# Fitting a nanobody to an SMc04008-like protein

Picture a glutamate on a helix, offering both a charged side chain and a backbone to any passing hydrogen-bond partner. It sat within our site on the SMc04008-like domain-containing protein, just ahead of a short loop.

Here is the target: MDDQTRIELEAAAFRTLRAHLMEKRTDVQNIDLMNLAGFCRNCLSRWYQEAANERGIDMSKDEAREIYYGMPYDDWKAQNQTAASAEQQRDFKKSFAENVGDKG

And the starting nanobody: QVQLQESGGGLVQPGGSLRLSCAASGFTSITYNMYWVRQAPEKGLEWVSTINIIYDSIYYKDSVKGRFTVSRDNAKNTLYLQMNSLKPEDAAQYYCATHFGRKDSSSYRGQGTQVTVSS

Predicted structure:
């Protein structure tokens, strides 16, 4: 398998993951993903941004979120996210500190 | 640079329908999304819908879901917005756009087309 084909396969897997989270499982809350797995949809957008910046492509947080979410993040949140319980918030603080820190 | 031209606006009664068109030229290969956005006189710019050409996804603001439908012409860079069951709250200047969250986002919209809903 050549490098170009390998890159295309990895990109296809990412597109499937994104579609799954954005279209099939819109019910899954970002806070629950973070508490379970240490990442959420925002992490995926940030990883895209970080990869772009490493290649000298100046990409802001908002630009990366636009690419990932396909809408303003606040609109997506209002439509798809629910208020977190106190337990979820406590777990989030721990998971966020461990997996993200100050990156946001 | 992309040139965008909206058309199809007009005056309609509540419950009526309109079909907006967005003709694009100078399209670049890096455009990920095309948007419909709107602005009422006393309000800021509001996102209405997205068609993502890379992921083959269409998204709608909840308040228009089920009433508005985005489509594309296969052979052309033409985007459509079919608006059914129009409400007074939908009255606005409508724009198509290729970018939403960029600093220079106004450079990526057309002149707009006016939708007026008499109440």
């Amino acid at each position: 398998m050549d490098d170009q084909t390998r890159i295309e396969l990895e990109a296809a897997a990412f597109r499937t993951l994104r579609a799954h989270l954005m279209e099939k499982r819109t019910d899954v809350q970002n806070i629950d993903l973070m508490n379970l797995a240490g990442f959420c949809r925002n992490c995926l957008s940030r990883w895209y941004q970080e990869a772009a910046n490493e290649r000298g492509i100046d990409m802001s947080k908002d630009e990366a979120r636009e690419i990932y979410y396909g809408m303003p993040y606040d609109d997506w949140k209002a439509q798809n996210q629910t208020a977190a319980s106190a337990e979820q918030q406590r777990d989030f603080k721990k998971s966020f500190a461990e997996n993200v820190g100050d990156k946001g | 640079q992309v040139q965008l031209q909206e058309s199809g606006g007009g005056l309609v009664q509540p419950g009526g329908s309109l079909r907006l068109s967005c003709a694009a030229s100078g399209f670049t290969s890096i455009t990920y999304n095309m948007y419909w956005v709107r602005q009422a006189p006393e309000k800021g710019l509001e996102w209405v819908s997205t068609i993502n050409i890379i992921y083959d996804s269409i998204y709608y603001k909840d308040s228009v879901k089920g009433r508005f439908t985005v489509s594309r012409d296969n052979a052309k860079n033409t985007l459509y917005l079919q608006m059914n069951s129009l409400k007074p709250e939908d009255a606005a200047q409508y724009y198509c756009a290729t970018h939403f969250g960029r600093k220079d986002s106004s450079s990526y919209r057309g002149q707009g087309t006016q939708v007026t809903v008499s109440s």

Every structure was computed, and every verdict on binding came from those models, with nothing measured. Numbering runs sequentially along each chain, not by an antibody scheme.

Our glutamate was E66, hydrogen-bonded by the binder's N33 and Y35 in CDR1 and the backbone of F100 in CDR3. CDR2 faced the target's R15, R18 and E23, while framework W47 lay against the target loop at M71 and P72. Each step was compared with the best design so far, which I will call the parent. Try guessing as we go.

## 1. T50N and Y55M

We began in CDR2, where T50 hydrogen-bonded to the backbone of target G70 and Y55 rested on target R15 and R18. Predicted affinity decreased sharply. No reliable pose emerged, so I cannot say which replacement did the harm.

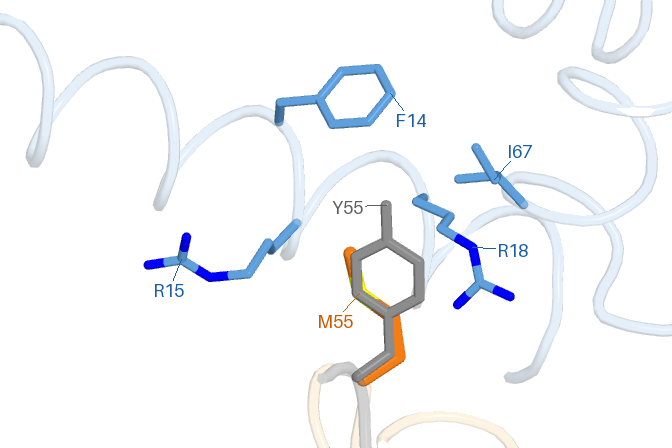
Y55M laid onto the parent's pose near target F14, R15, R18 and I67, with the old side chain gray, the new one orange and the target blue. Only one of the repeated predictions is pictured each time, with dashes for its possible hydrogen bonds; the text counts only contacts that most of the models share.

## 2. N33R and Y59W

In CDR1, N33 bonded to the backbone of target E66. In CDR2, Y59 hydrogen-bonded to target R18 and E23 and covered G70 and M71. This pair scored far below the parent. Both side chains grew, so crowding was plausible, but there was no trustworthy pose to check.

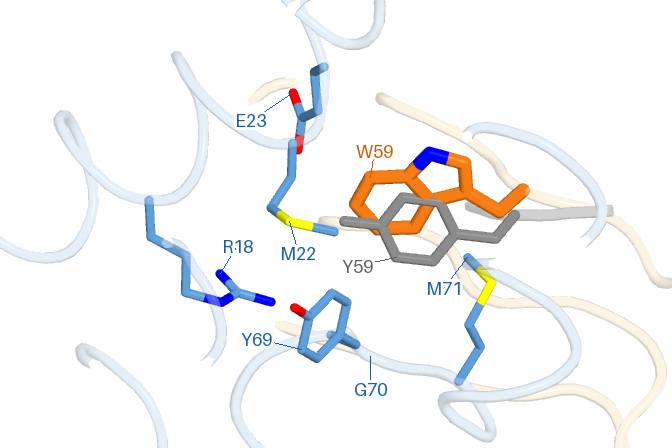
Y59W beside target R18, E23, G70 and M71.

## 3. Y59A and G101H

Next, that same Y59 became alanine, while G101 in CDR3, which had no steady contact, became histidine. The modelled interface improved, giving us a new parent. A59 kept only target M71, and H101 reached target D62, E66 and P72. Binder N52 and I54 also settled onto target G70 and I67, respectively. Perhaps removing the ring let CDR2 sit closer, though the histidine could equally have earned the gain.

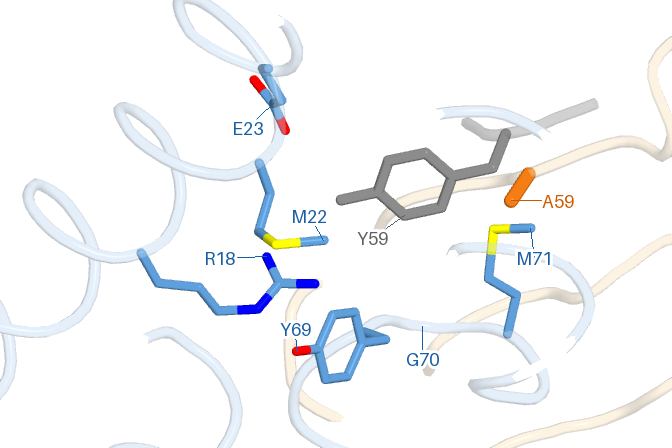
Y59A with target R18, E23, G70 and M71.

## 4. I30Y, Y32K, T50S and H101G

In CDR1, I30 had no regular partner, while Y32 lay on target E63 and I67. T50 touched target G70, and H101 held its recently acquired patch. Together, the replacements were predicted to be damaging. S50 hydrogen-bonded to the G70 backbone, but Y30, K32 and G101 held nothing steadily. Losing the rings at 32 and 101 probably outweighed that bond.

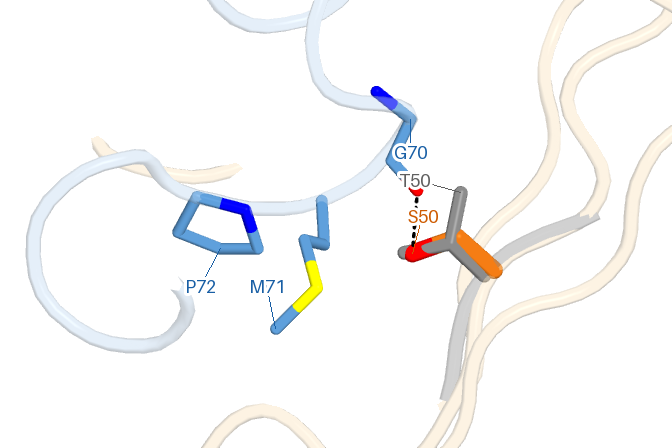
T50S next to target G70, M71 and P72.

## 5. H99Y and H101A

Within CDR3, H99 only grazed target E63, whereas H101 leaned on target D62, E66 and P72. The variant scored below the parent. Y99 packed against E63 and E66, but A101 hardly reached E66, and the packing gained by binder N52 and I54 vanished. A bulkier residue at 99 may have shifted the whole binder.

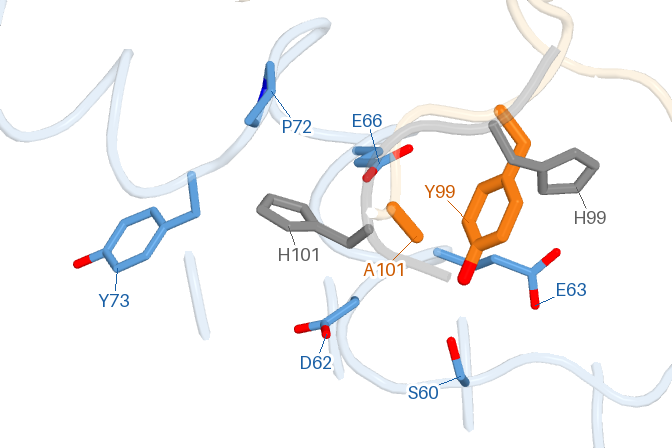
H99Y and H101A among target D62, E63, E66 and P72.

## 6. I54V, Y55F, S57D and A59N

Back in CDR2, I54 touched target I67, Y55 covered target R15, R18 and I67, S57 brushed R18, and A59 met target M71. Predicted affinity increased, and all four replacements were carried forward.

V54 kept I67 and made a backbone hydrogen bond to R15. F55 added target F14, D57 formed a salt bridge with R18, and N59 bonded to the backbone of target G70. Charge pairing and better nonpolar packing apparently outweighed two costs: D57 sat near the like-charged target E23, and binder R102 lost its salt bridge to target E63.

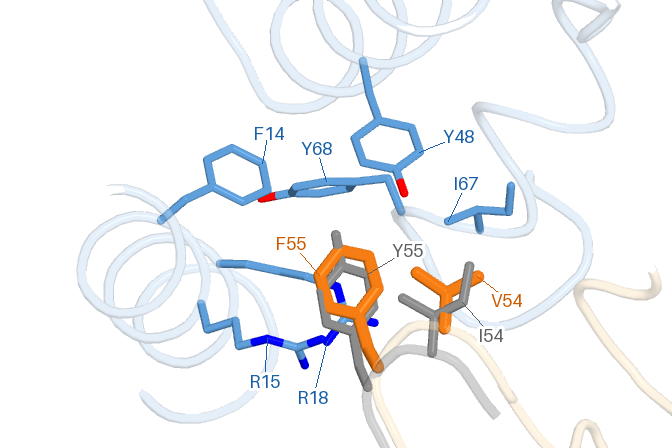
Y55F and I54V against target F14, R15, R18 and I67.

## 7. D57S and N59Y

What about restoring the starting residues where D57 paired with target R18 and N59 bonded to target G70? The modelled interface deteriorated. Y59 recovered its hydrogen bonds to target R18 and E23, but S57 scarcely touched either. Those bonds seemed a poor exchange for the salt bridge and the backbone bond.

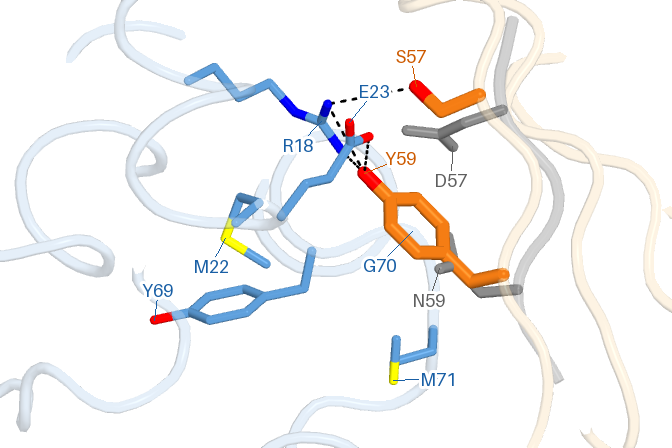
N59Y and D57S near target R18, E23, G70 and M71.

## 8. F55R and D57Q

F55 nestled among target F14, R15, R18 and I67, with D57 countering the charge of R18. These replacements scored below the parent. Q57 hydrogen-bonded to R18 and the backbone of target Y68, but R55 found no stable partner, and binder N52 lost its hold on target I67 and G70. The target's arginines probably repelled the incoming positive charge.

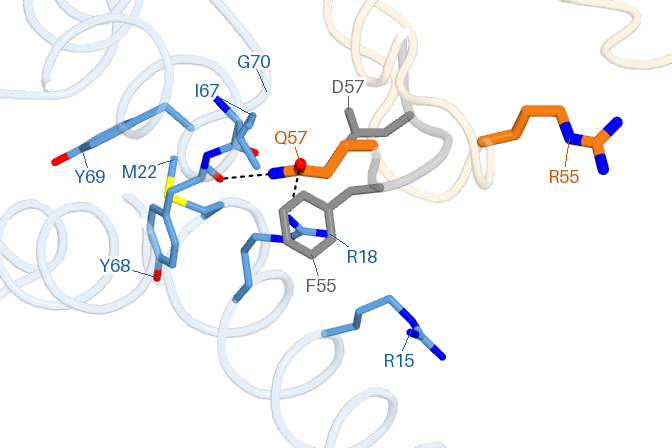
D57Q and F55R with target R15, R18, I67 and Y68.

## 9. Y32L and V54L

Both old residues touched target I67. Y32 also met target M59, and the backbone of V54 bonded to target R15. Predicted affinity decreased steeply. L32 retained only I67, while L54 lost the backbone bond and merely skimmed target R15, Y48 and I67. Both leucines were hydrophobic, so shape was the likelier problem.

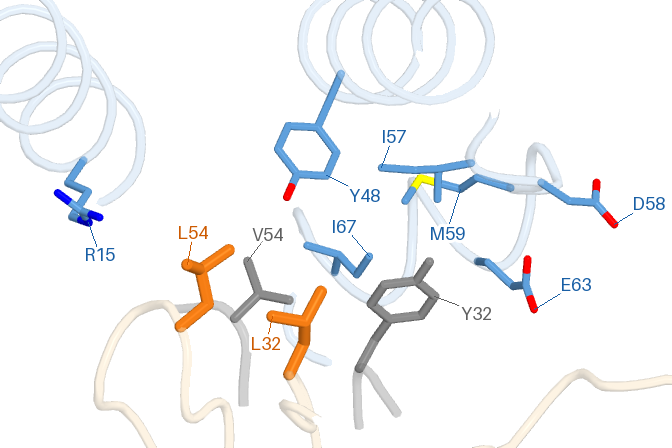
Y32L and V54L near target R15, Y48, M59 and I67.

## 10. Y35A and H99N

Y35 hydrogen-bonded to target E66 and touched P72, while H99 rested on target E63. The pair was predicted to be advantageous and entered the parent. Neither new residue made steady contact, so look at a neighbour: binder Y32 left target M59, packed on E63 and hydrogen-bonded to E66. Binder D57 also escaped its closeness to target E23. Smaller side chains may have allowed the binder to seat itself better.

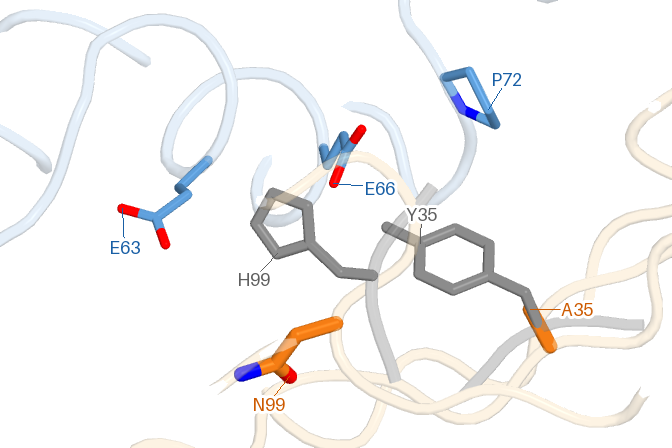
Y35A and H99N facing target E63, E66 and P72.

## 11. F55Y, D57E, N59F and F100H

F55 occupied the patch around target F14, D57 paired with target R18, N59 bonded to target G70, and F100 lay on target P72. The modelled interface deteriorated badly. Y55 lost F14 and R15, and E57 kept the salt bridge but approached target E23. F59 packed without the backbone bond, and H100 made no lasting contact. Several separate losses probably added up.

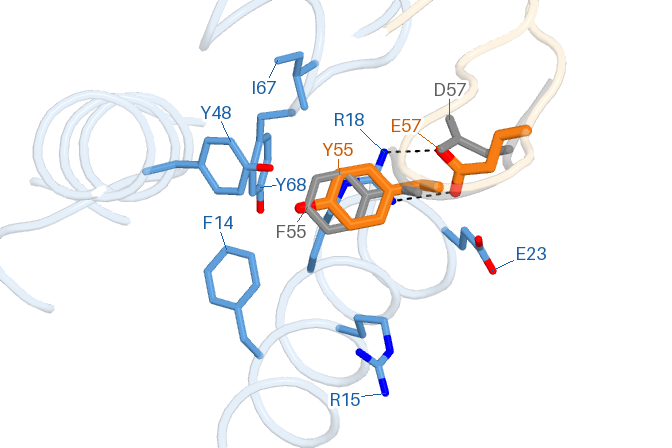
F55Y and D57E amid target F14, R15, R18, E23 and I67.

## 12. Y32P and F55Y

Here Y32 spanned target E63, E66 and I67, and F55 still met target F14, R15, R18 and I67. The combination was predicted to be severely damaging. P32 lost the tyrosine's contacts, and proline may also have distorted CDR1. Y55 again missed F14, suggesting that a hydroxyl suited this nonpolar spot poorly, although its own cost was never isolated.

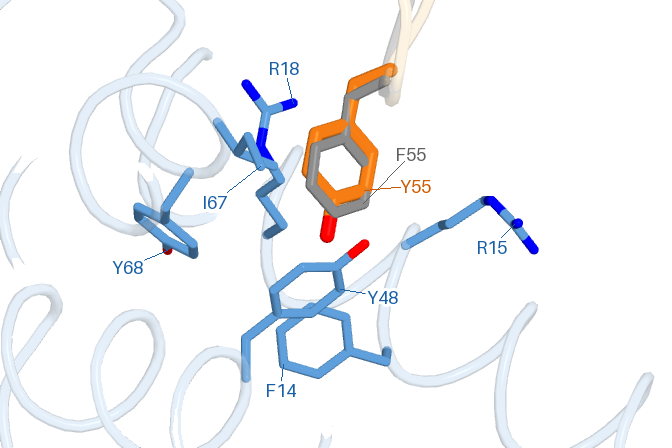
F55Y beside target F14, R15, R18 and I67.

## 13. F100H and R102K

In CDR3, F100 touched target P72, while R102 had no consistent partner. The replacements were predicted to be tolerated, scoring about level with the parent, which stayed in place. H100 brushed target E66 and P72, and binder N33 gained a hydrogen bond to E66 as Y32 lost one. Phenylalanine at 100 thus appeared dispensable.

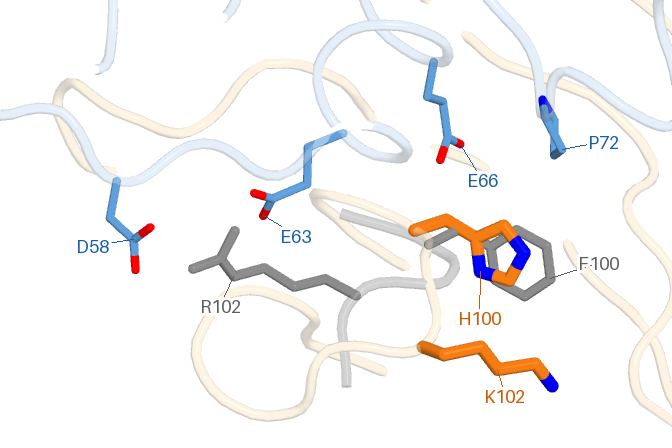
F100H and R102K near target D58, E63, E66 and P72.

## 14. V54I and D57S

V54 contacted target R15 and I67, and D57 supplied the salt bridge to target R18. Predicted affinity decreased. I54 reproduced the valine's contacts, whereas S57 barely reached R18 and E23. As in step 7, the missing charge pair was the natural suspect.

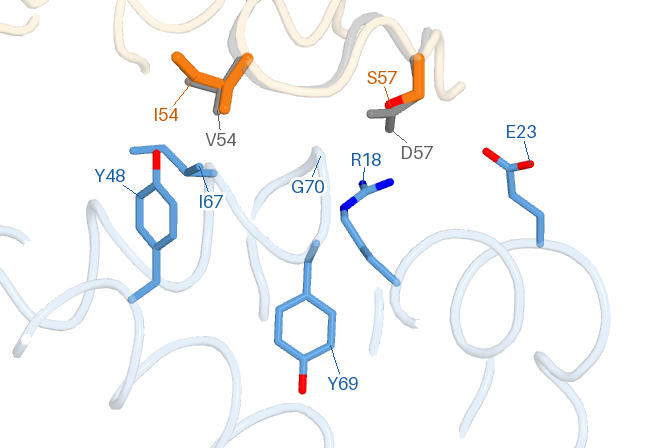
V54I and D57S with target R18, E23 and I67.

## 15. F100M and H101A

At this point F100 lay on target P72, and H101 touched only target E66. The variant scored above the parent and replaced it. Both new residues hydrogen-bonded to E66 through their backbones. M100 packed on E66 and P72, A101 fitted against target D62, E63 and E66, and binder N33 bonded to E66 too.

Shedding the rings may have let the CDR3 backbone approach. Recall that H101A was part of a losing pair in step 5, with tyrosines at 35 and 99; its value seemed to depend on its neighbours.

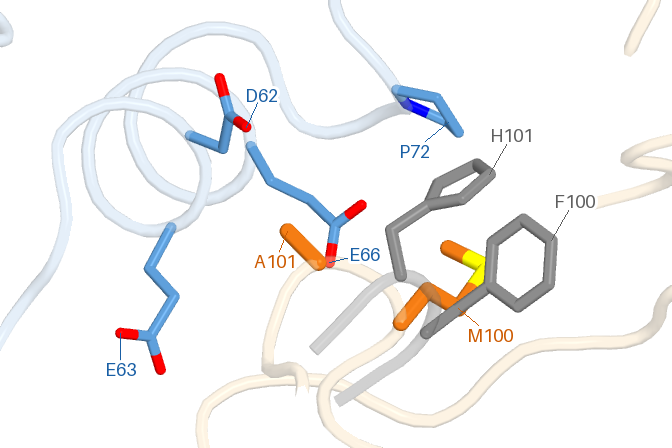
H101A and F100M alongside target D62, E63, E66 and P72.

## 16. Y32N, V54I, F55Y and D57Y

Y32 engaged target E63, E66 and I67, while V54, F55 and D57 together covered target F14, R15, R18 and I67. This design scored far below the parent. N32 disengaged, I54 only grazed R15, and Y55 missed F14. Y57 traded the salt bridge for packing on target R18 and G70 and a bond to the I67 backbone. Its ring possibly displaced binder N52, which lost its own contacts with I67 and G70.

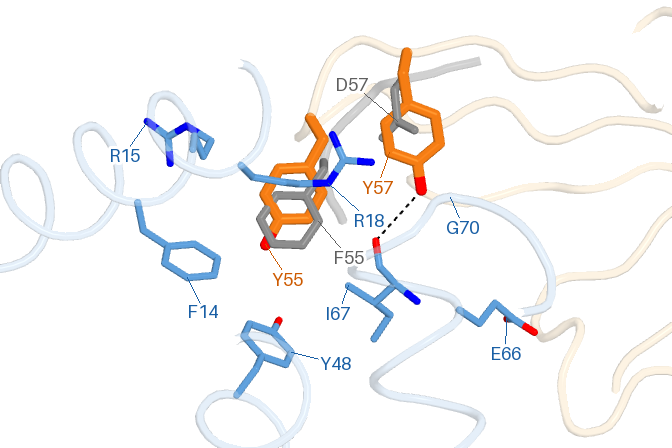
F55Y and D57Y among target F14, R15, R18, I67 and G70.

## 17. Y32L and M34L

Y32 packed along the target helix and bonded to E66, while its CDR1 neighbour M34 had no steady target contact. The modelled interface deteriorated. L32 held only target I67, L34 stayed uninvolved, and binder D56 lost a salt bridge to target R15. Leucine presumably lacked the tyrosine's reach and hydroxyl, though an indirect effect of M34L remained possible.

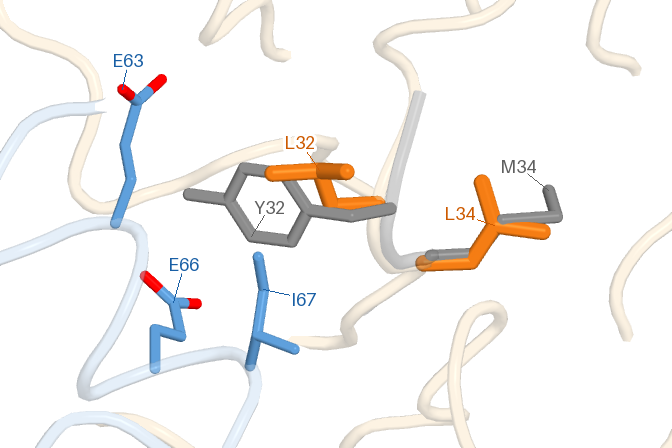
Y32L and M34L opposite target E63, E66 and I67.

## What this target wants

The best design came from step 15 and scored far above the start, with a confidently predicted interface. It carried Y35A, I54V, Y55F, S57D, Y59N, H99N, F100M and G101A.

Its sequence: QVQLQESGGGLVQPGGSLRLSCAASGFTSITYNMAWVRQAPEKGLEWVSTINIVFDDINYKDSVKGRFTVSRDNAKNTLYLQMNSLKPEDAAQYYCATNMARKDSSSYRGQGTQVTVSS

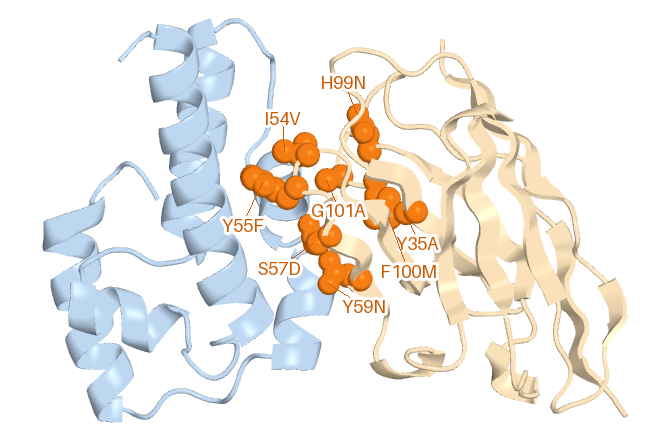
The whole final complex, with the target pale blue, the binder pale orange and side chains that differ from the start as orange spheres.

So what should you take home? Replacements always came in groups, so preferences at single positions are inferences. Around target E66, the predictions favored tyrosine at binder position 32, a hydrogen bond from N33, and a CDR3 backbone within bonding reach, with methionine at 100 and alanine at 101. Smaller residues at 35 and 99 were favored together, even without contacts of their own.

In CDR2, they favored compact valine at 54, phenylalanine at 55 against target F14 and I67, and aspartate at 57 opposite target R18, alongside the unchanged D56 opposite R15. The target's G70 to P72 loop was held by binder W47, T50 and N52, with a small hydrogen-bonding residue at 59.

The predictions argued against designs that removed the binder's tyrosine at 32, put a hydroxyl or positive charge at 55, neutralized 57 or returned an aromatic ring to 59.